The target was a bacterial L-2,4-diaminobutyric acid acetyltransferase.

Target sequence: MLQDESSYEKTSFQFKRPTAEDGYAVNQLIEASPPLDPNSVYCNILQSSHFAETSVCAKTGENLSGFISGYLIPTRPDTLFIWQVAVAEPARGNGLAIRMLHELLDRPACKDVRFVETTITPSNTASKKLFQKLANNLKTKIEVSDAFTKEKHFNGLHDTEQLYRIGPII

Starting nanobody, numbered sequentially along the chain: QVQLVESGGGLVQAGDSLRLSCAASGRSVRIVEMGWFRQAPGKERERVASIILASGSTDYADSVKGRFTISRDNAKRTLYLQMNTLKPEDTAVYYCAAESIRFEEYWGQGTQVTVSS

Computed backbone of the complex, before any changes:
């Protein structure tokens, strides 16, 4: 049902498509964001350039306050995969992660997206809540299954990553 | 942003049927719910019917259940309201509305439906 949900003020962030010049700041944000797997600076540059159309940064002035990397799965282009979600400690508590996901879904590159997928380890309660909120806001369902298991894919060195599949969406 | 344009209103007799259409154009936001509202002179605007785009789930005001049907053609980006067994009490301006993932509301200009006795 239609209703007014936006009667409060929020911290002002500028949401932008990243560029290659953002890659180092992204690298530093991810290194400061355990338990995320850190990446090379080069990986974060590629996320910010080759995948820029399906990634988003949030800035407060000149400071990088948040970042999401994502891509359309090449063999399933109706599916946006969310790779990493990071919010700088000073920006937490402002709903920034959900706001960045909404920005991504409105991108021209995402106009034909019908599913959002990500993988989440069982202990990552924050990510579980985030993607449940996204499914609630999209008024759609969320399905959970095993994607990459500790033994089969990680040789015992990393917890199982569970697939979260949200959709369908229109 | 999204523009909504209603059509199909007019003057009809009690017992007649009428189909309203709402064409959506322009798009930079993801829409999650659409609906029809109506406002008679001197009354508050009221919800008539709504549809959740992802699931197709519908909801209706009690006063129109069994008589009105909401539907959507996603390919044409068009929302419909089929109004059967019209009554003088259904006389109102009918508005199409949409809600985005960001809780923004978009409204059409309205189309007049007048049902005479």

All structures and binding effects described here were predicted by computation, and none was measured experimentally.

The first design swapped binder Arg30 to Tyr, Ile52 to Val and Ala54 to Tyr. Arg30, in CDR1, had hydrogen-bonded to the backbone of target Leu105, Cys110, Val113 and Ile170. In CDR2, Ile52 had rested against target Lys139, and Ala54 had grazed Leu138 to Thr140, Pro168 and Ile170. The design was a far poorer predicted binder, with no reliable placement on the target. Tyrosine cannot reproduce arginine's array of hydrogen-bond donors, which may have contributed. The starting nanobody remained the parent, the best design so far.

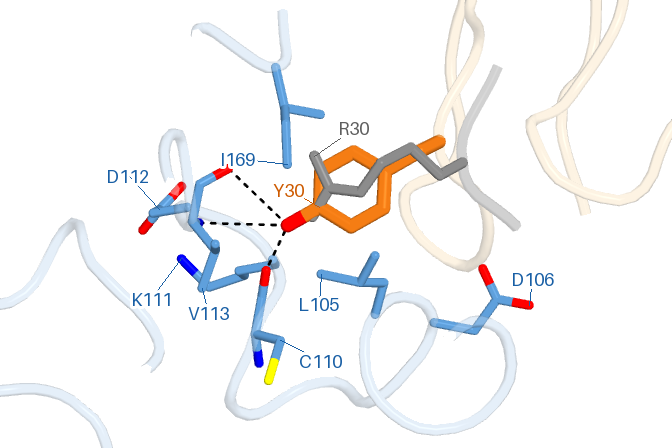
Binder Arg30 to Tyr near target Leu105, Cys110 and Val113, with the old side chain gray, the new one orange and target residues blue. Throughout, dashed lines are the polar contacts of just the one model drawn; the discussion ignores those that don't recur across predictions.

Next, binder Ala54 went to Leu and Ala98 to Gly. Ala54 had bordered the target's Lys139 loop, and Ala98, in CDR3, had brushed target Leu2. Predicted binding was greatly reduced, and the arrangement of the complex was uncertain. Leucine may have crowded the loop, or glycine may have loosened the base of CDR3.

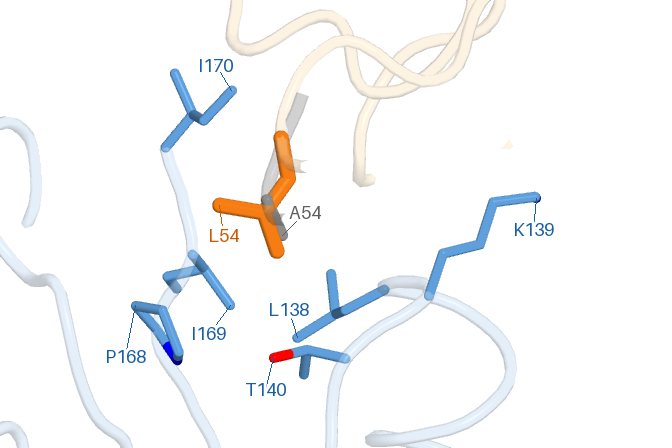
Binder Ala54 to Leu beside target Lys139, Thr140 and Pro168.

The third design changed binder Arg30 to Lys and Arg102 to Lys. Arg30 had bonded to the target backbone, while Arg102, in CDR3, had formed salt bridges with target Glu103 and Asp106. Predicted binding was essentially unchanged, and the parent was retained. Lys30 bonded to the backbone of target Cys110, Lys111 and Val113, and Lys102 preserved the salt bridges. Elsewhere, binder Arg27 paired with target Asp106, while binder Glu99 separated from target Lys139. A long, positive side chain appeared sufficient at both swapped positions.

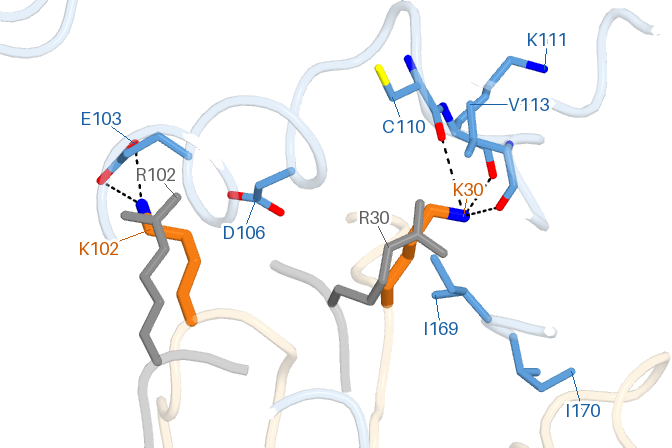
Binder Arg30 to Lys and Arg102 to Lys with target Glu103, Asp106, Cys110 and Val113.

Binder Ile52 to Met, Ala54 to Leu and Phe103 to Leu were then combined. The CDR2 pair had flanked target Lys139, and Phe103, in CDR3, had lightly contacted target Gln3 and Asn137. This design strongly underperformed in silico and could not be positioned with confidence. Leu54 had now featured in two large losses, suggesting limited room there, although it was never tested alone.

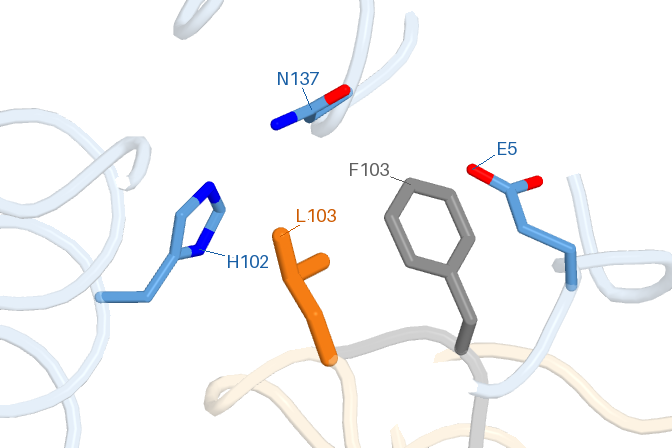
Binder Phe103 to Leu near target Glu5, His102 and Asn137.

The fifth design carried binder Ile52 to Tyr, Arg102 to Asn and Phe103 to Asp. Ile52 had touched target Lys139, Arg102 had paired with target Glu103 and Asp106, and Phe103 had been peripheral. It was predicted to bind more weakly. Tyr52 still met Lys139, but Asn102 only hydrogen-bonded to target His102, and Asp103 had no persistent partner. Binder Glu33 and Glu99 also lost their salt bridges to Lys139, so diminished charge pairing was a plausible cause.

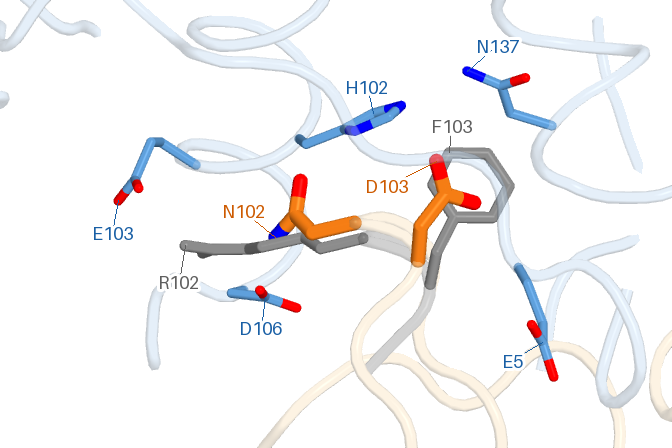
Binder Arg102 to Asn and Phe103 to Asp near target His102, Glu103, Asp106 and Asn137.

In the sixth design, binder Glu33 went to Ile and Glu99 to Tyr. These glutamates, in CDR1 and CDR3, had each formed a salt bridge with target Lys139 and contacted the target's N-terminus. The swaps were expected to reduce affinity sharply, and no dependable complex emerged. Neither replacement could balance the lysine's positive charge, which probably mattered.

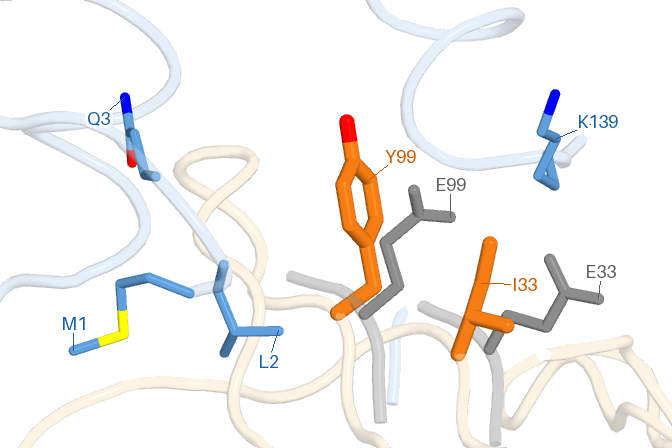
Binder Glu33 to Ile and Glu99 to Tyr with target Met1, Leu2 and Lys139.

Another design combined binder Val29 to Tyr, Glu99 to Phe and Ile101 to Lys. Val29, in CDR1, had skimmed target Asp106, and Glu99 had paired with target Lys139. Ile101, in CDR3, had nestled against target His102, Asn137 and Leu138. Predicted binding fell steeply, leaving the binding mode unresolved. Removing an acidic partner of Lys139 and placing a charge beside the nonpolar Leu138 could each have been costly.

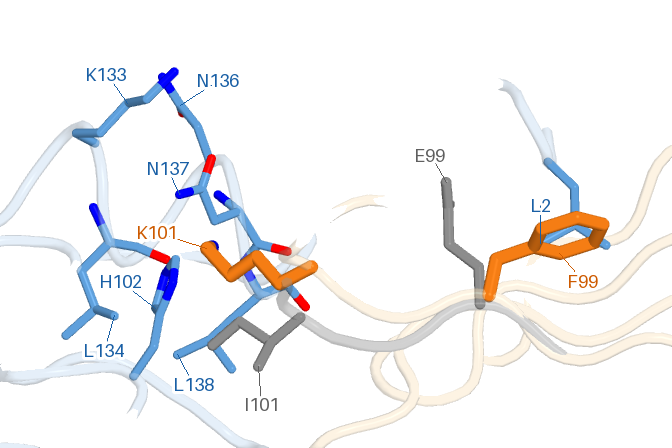
Binder Ile101 to Lys and Glu99 to Phe, overlaid on the parent's pose, near target Leu2, His102, Asn137 and Leu138.

The eighth design swapped binder Ala54 to Ser and Glu105 to Lys. Ala54 had edged the target's Lys139 loop, and Glu105, in CDR3, had lightly touched target Leu2, Gln3 and Asp4. It was a much poorer predicted binder, without a trustworthy pose. Such marginal contacts did not explain so large a loss.

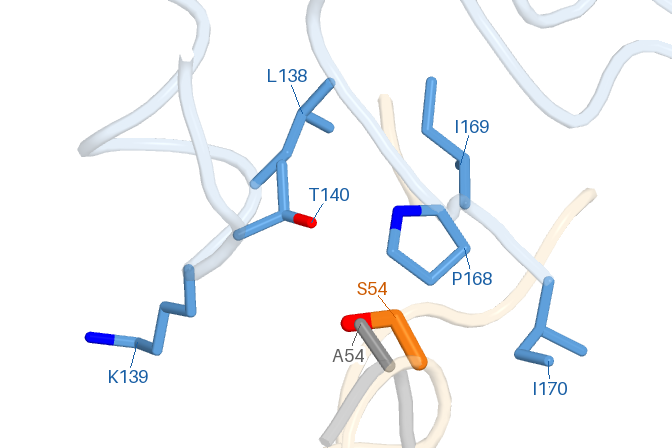
Binder Ala54 to Ser beside target Leu138, Lys139 and Thr140.

Binder Val29 to Ile, Ala54 to Val and Arg102 to Asn followed. Val29 and Ala54 had made only glancing contacts, whereas Arg102 had bridged target Glu103 and Asp106. The design was predicted to bind far more weakly, and its placement was unreliable. Neutral asparagine could not supply those salt bridges, and a branched side chain at position 54 may have added crowding.

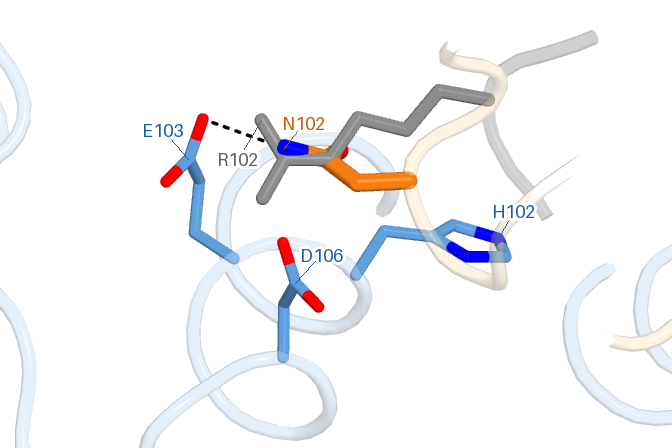
Binder Arg102 to Asn facing target His102, Glu103 and Asp106.

The tenth design changed binder Val32 to Ile, Ile52 to Val and Ile101 to Val. Val32, in CDR1, had lain against target Leu138 and Lys139, Ile52 against Lys139, and Ile101 against His102, Asn137 and Leu138. It underperformed the parent in silico. The pose shifted: Ile32 retained only Leu138, Val101 moved toward target Leu105 and Asp106, and packing with target Met1 and Leu2 was lost. Even modest changes in shape apparently disturbed the fit around Leu138.

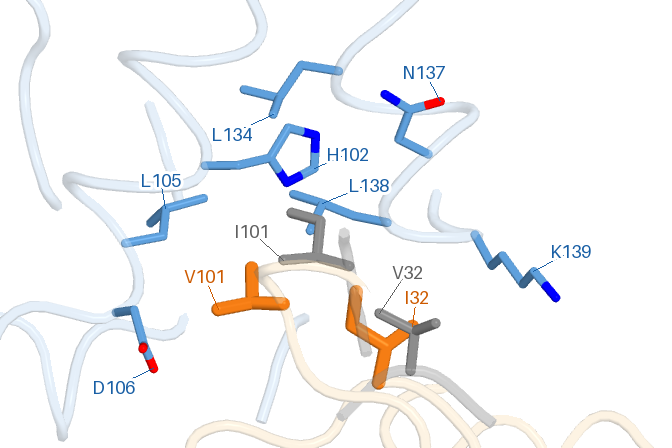
Binder Ile101 to Val and Val32 to Ile around target His102, Leu105, Leu138 and Lys139.

Binder Val32 to Leu was then paired with Ile101 to Met, both original residues having touched target Leu138. Predicted binding was reduced. Met101 reached target His102, Leu105, Asp106 and Leu138, but Leu32 lost contact with target Lys139, and the backbone of binder Arg30 no longer bonded to Asp106. Both larger residues tried at position 32 had given up Lys139, hinting that valine fitted better.

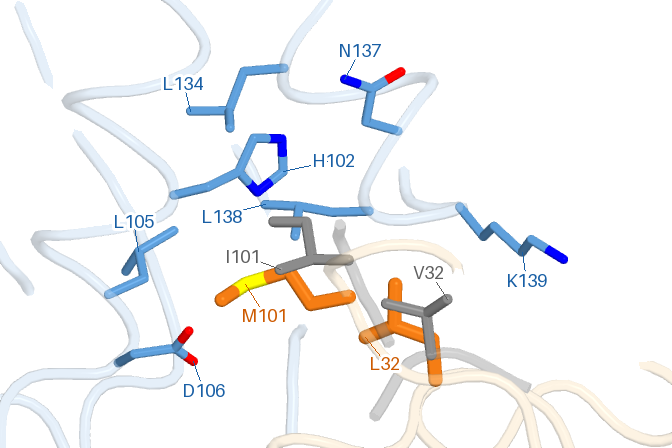
Binder Ile101 to Met and Val32 to Leu around target His102, Asp106, Leu138 and Lys139.

The twelfth design carried binder Arg30 to Tyr, Glu33 to Tyr and Glu99 to Leu. The arginine had bonded to the target backbone, and the glutamates had paired with target Lys139. It was a far poorer predicted binder, with no credible docking arrangement. Stripping polar anchors from separate parts of the site probably outweighed any gain in hydrophobic surface.

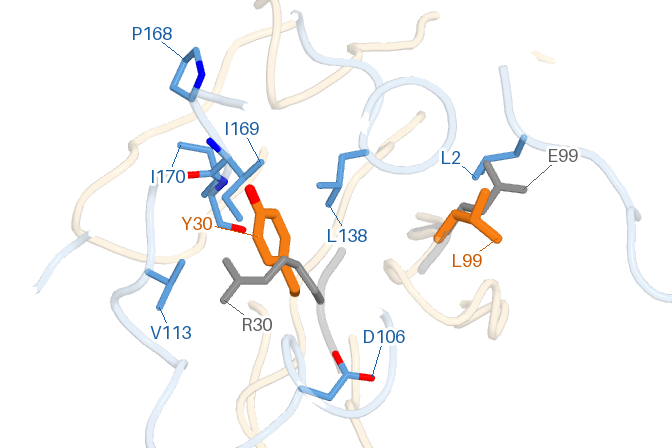
Binder Arg30 to Tyr and Glu99 to Leu, overlaid on the parent's pose, near target Leu2, Asp106, Val113 and Ile169.

Next came binder Ala54 to Ser with Ile101 to Ser. Ala54 had bordered the target's Lys139 loop, and Ile101 had contacted target His102, Asn137 and Leu138. Predicted binding was improved, and this design became the parent. Ser54 hydrogen-bonded to the Lys139 backbone, Ser101 hydrogen-bonded to His102 while still touching Leu138, and binder Arg102 gained a bond to the His102 backbone. Small hydroxyl side chains seemed to satisfy polar groups without crowding, though neither swap was isolated. The earlier loss with Ser54 may therefore have reflected the accompanying Glu105 to Lys.

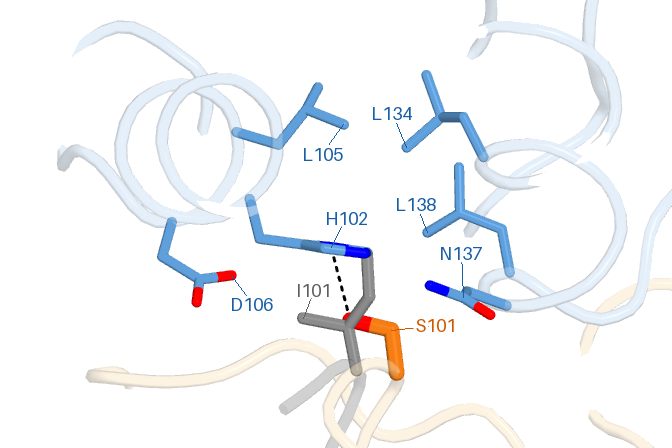
Binder Ile101 to Ser beside target His102, Asn137 and Leu138.

On this parent, binder Ser28 went to Gly and Ser57 to Lys. Ser28, in CDR1, had grazed target Asp106, and Ser57, in CDR2, had made no lasting target contact. The pair was expected to reduce affinity greatly, and the pose became uncertain. The parent's contacts offered no clear explanation.

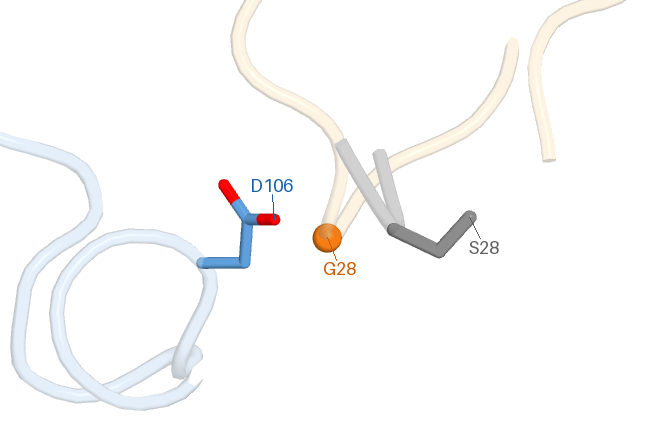
Binder Ser28 to Gly, overlaid on the parent's pose, near target Asp106.

The fifteenth design swapped binder Ser54 to Val, Ser101 to Asp and Arg102 to Gln. The serines had hydrogen-bonded to target Lys139 and His102, respectively, and Arg102 had paired with target Glu103 and Asp106. It strongly underperformed in silico, yielding no reliable complex. Valine lacked the hydroxyl, and the CDR3 swaps replaced positive charge with negative near an acidic helix, all plausibly unfavorable.

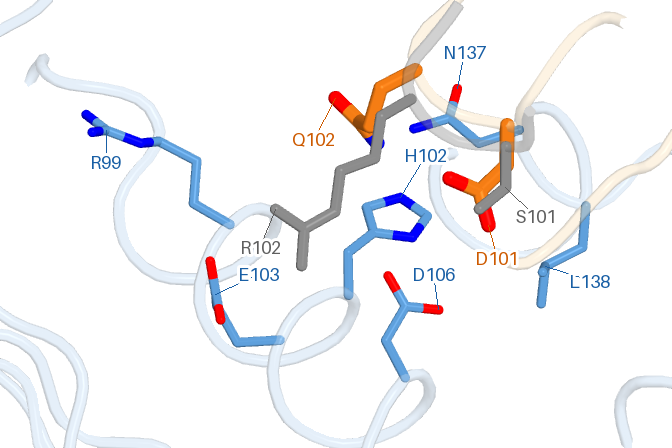
Binder Arg102 to Gln and Ser101 to Asp, overlaid on the parent's pose, near target His102, Glu103 and Asp106.

The sixteenth design combined binder Ser28 to Gly, Phe103 to Gly and Glu105 to Leu. In the parent, Ser28 had skimmed target Asp106, Phe103 had rested on target Asn137, and Glu105 on target Leu2. It was a better predicted binder, and its swaps were kept. Gly28 still brushed Asp106, while Gly103 and Leu105 had no persistent target partners. Binder Ser101 lost contact with target Leu138, and Arg30 lost its backbone bond to Asp106. The contacts thus did not explain the gain, which may have involved loop conformation. The presence of Gly28 here pointed to Ser57 to Lys as the likelier cause of the earlier loss.

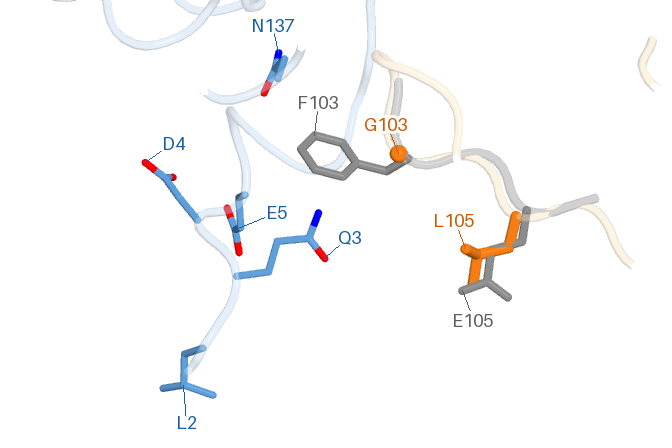
Binder Phe103 to Gly and Glu105 to Leu near target Leu2, Gln3 and Asn137.

This design was the best overall and a far better predicted binder than the starting nanobody, with a confidently modelled interface. It carried Ser28 to Gly, Ala54 to Ser, Ile101 to Ser, Phe103 to Gly and Glu105 to Leu.

Final sequence: QVQLVESGGGLVQAGDSLRLSCAASGRGVRIVEMGWFRQAPGKERERVASIILSSGSTDYADSVKGRFTISRDNAKRTLYLQMNTLKPEDTAVYYCAAESSRGELYWGQGTQVTVSS

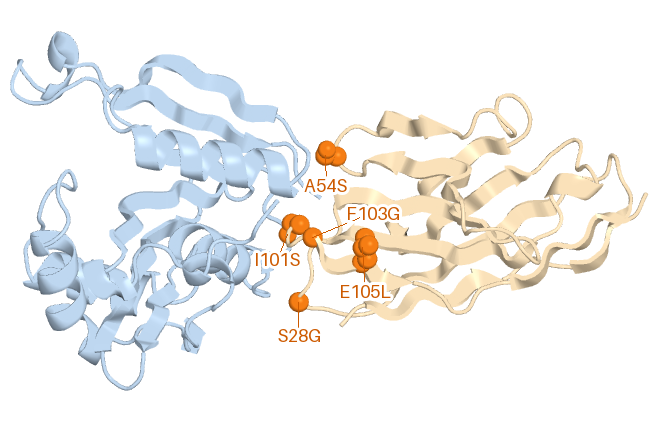
The final complex, with the target pale blue, the binder pale orange and side chains that differ from the start shown as orange spheres.

For this target, the predictions favored a largely polar interface. Binder position 30 called for a long, positive hydrogen-bond donor facing the target backbone around Cys110, and position 102 for a positive charge facing target Glu103 and Asp106. Arginine served at both, and lysine was comparable. Acidic residues at binder positions 33 and 99 complemented target Lys139. Serines at binder positions 54 and 101 bonded to the target's Lys139 backbone and His102, while binder Val32 and Leu53 supplied nonpolar contact with target Leu138 and Ile170. Binder Phe103 and Glu105 appeared dispensable.

The predictions disfavored designs that neutralized the charged anchors, enlarged binder position 32, put larger hydrophobic residues at 54, charged position 101, or introduced lysine at 57 or 105. Because every design combined swaps, these preferences remained inferences about individual positions.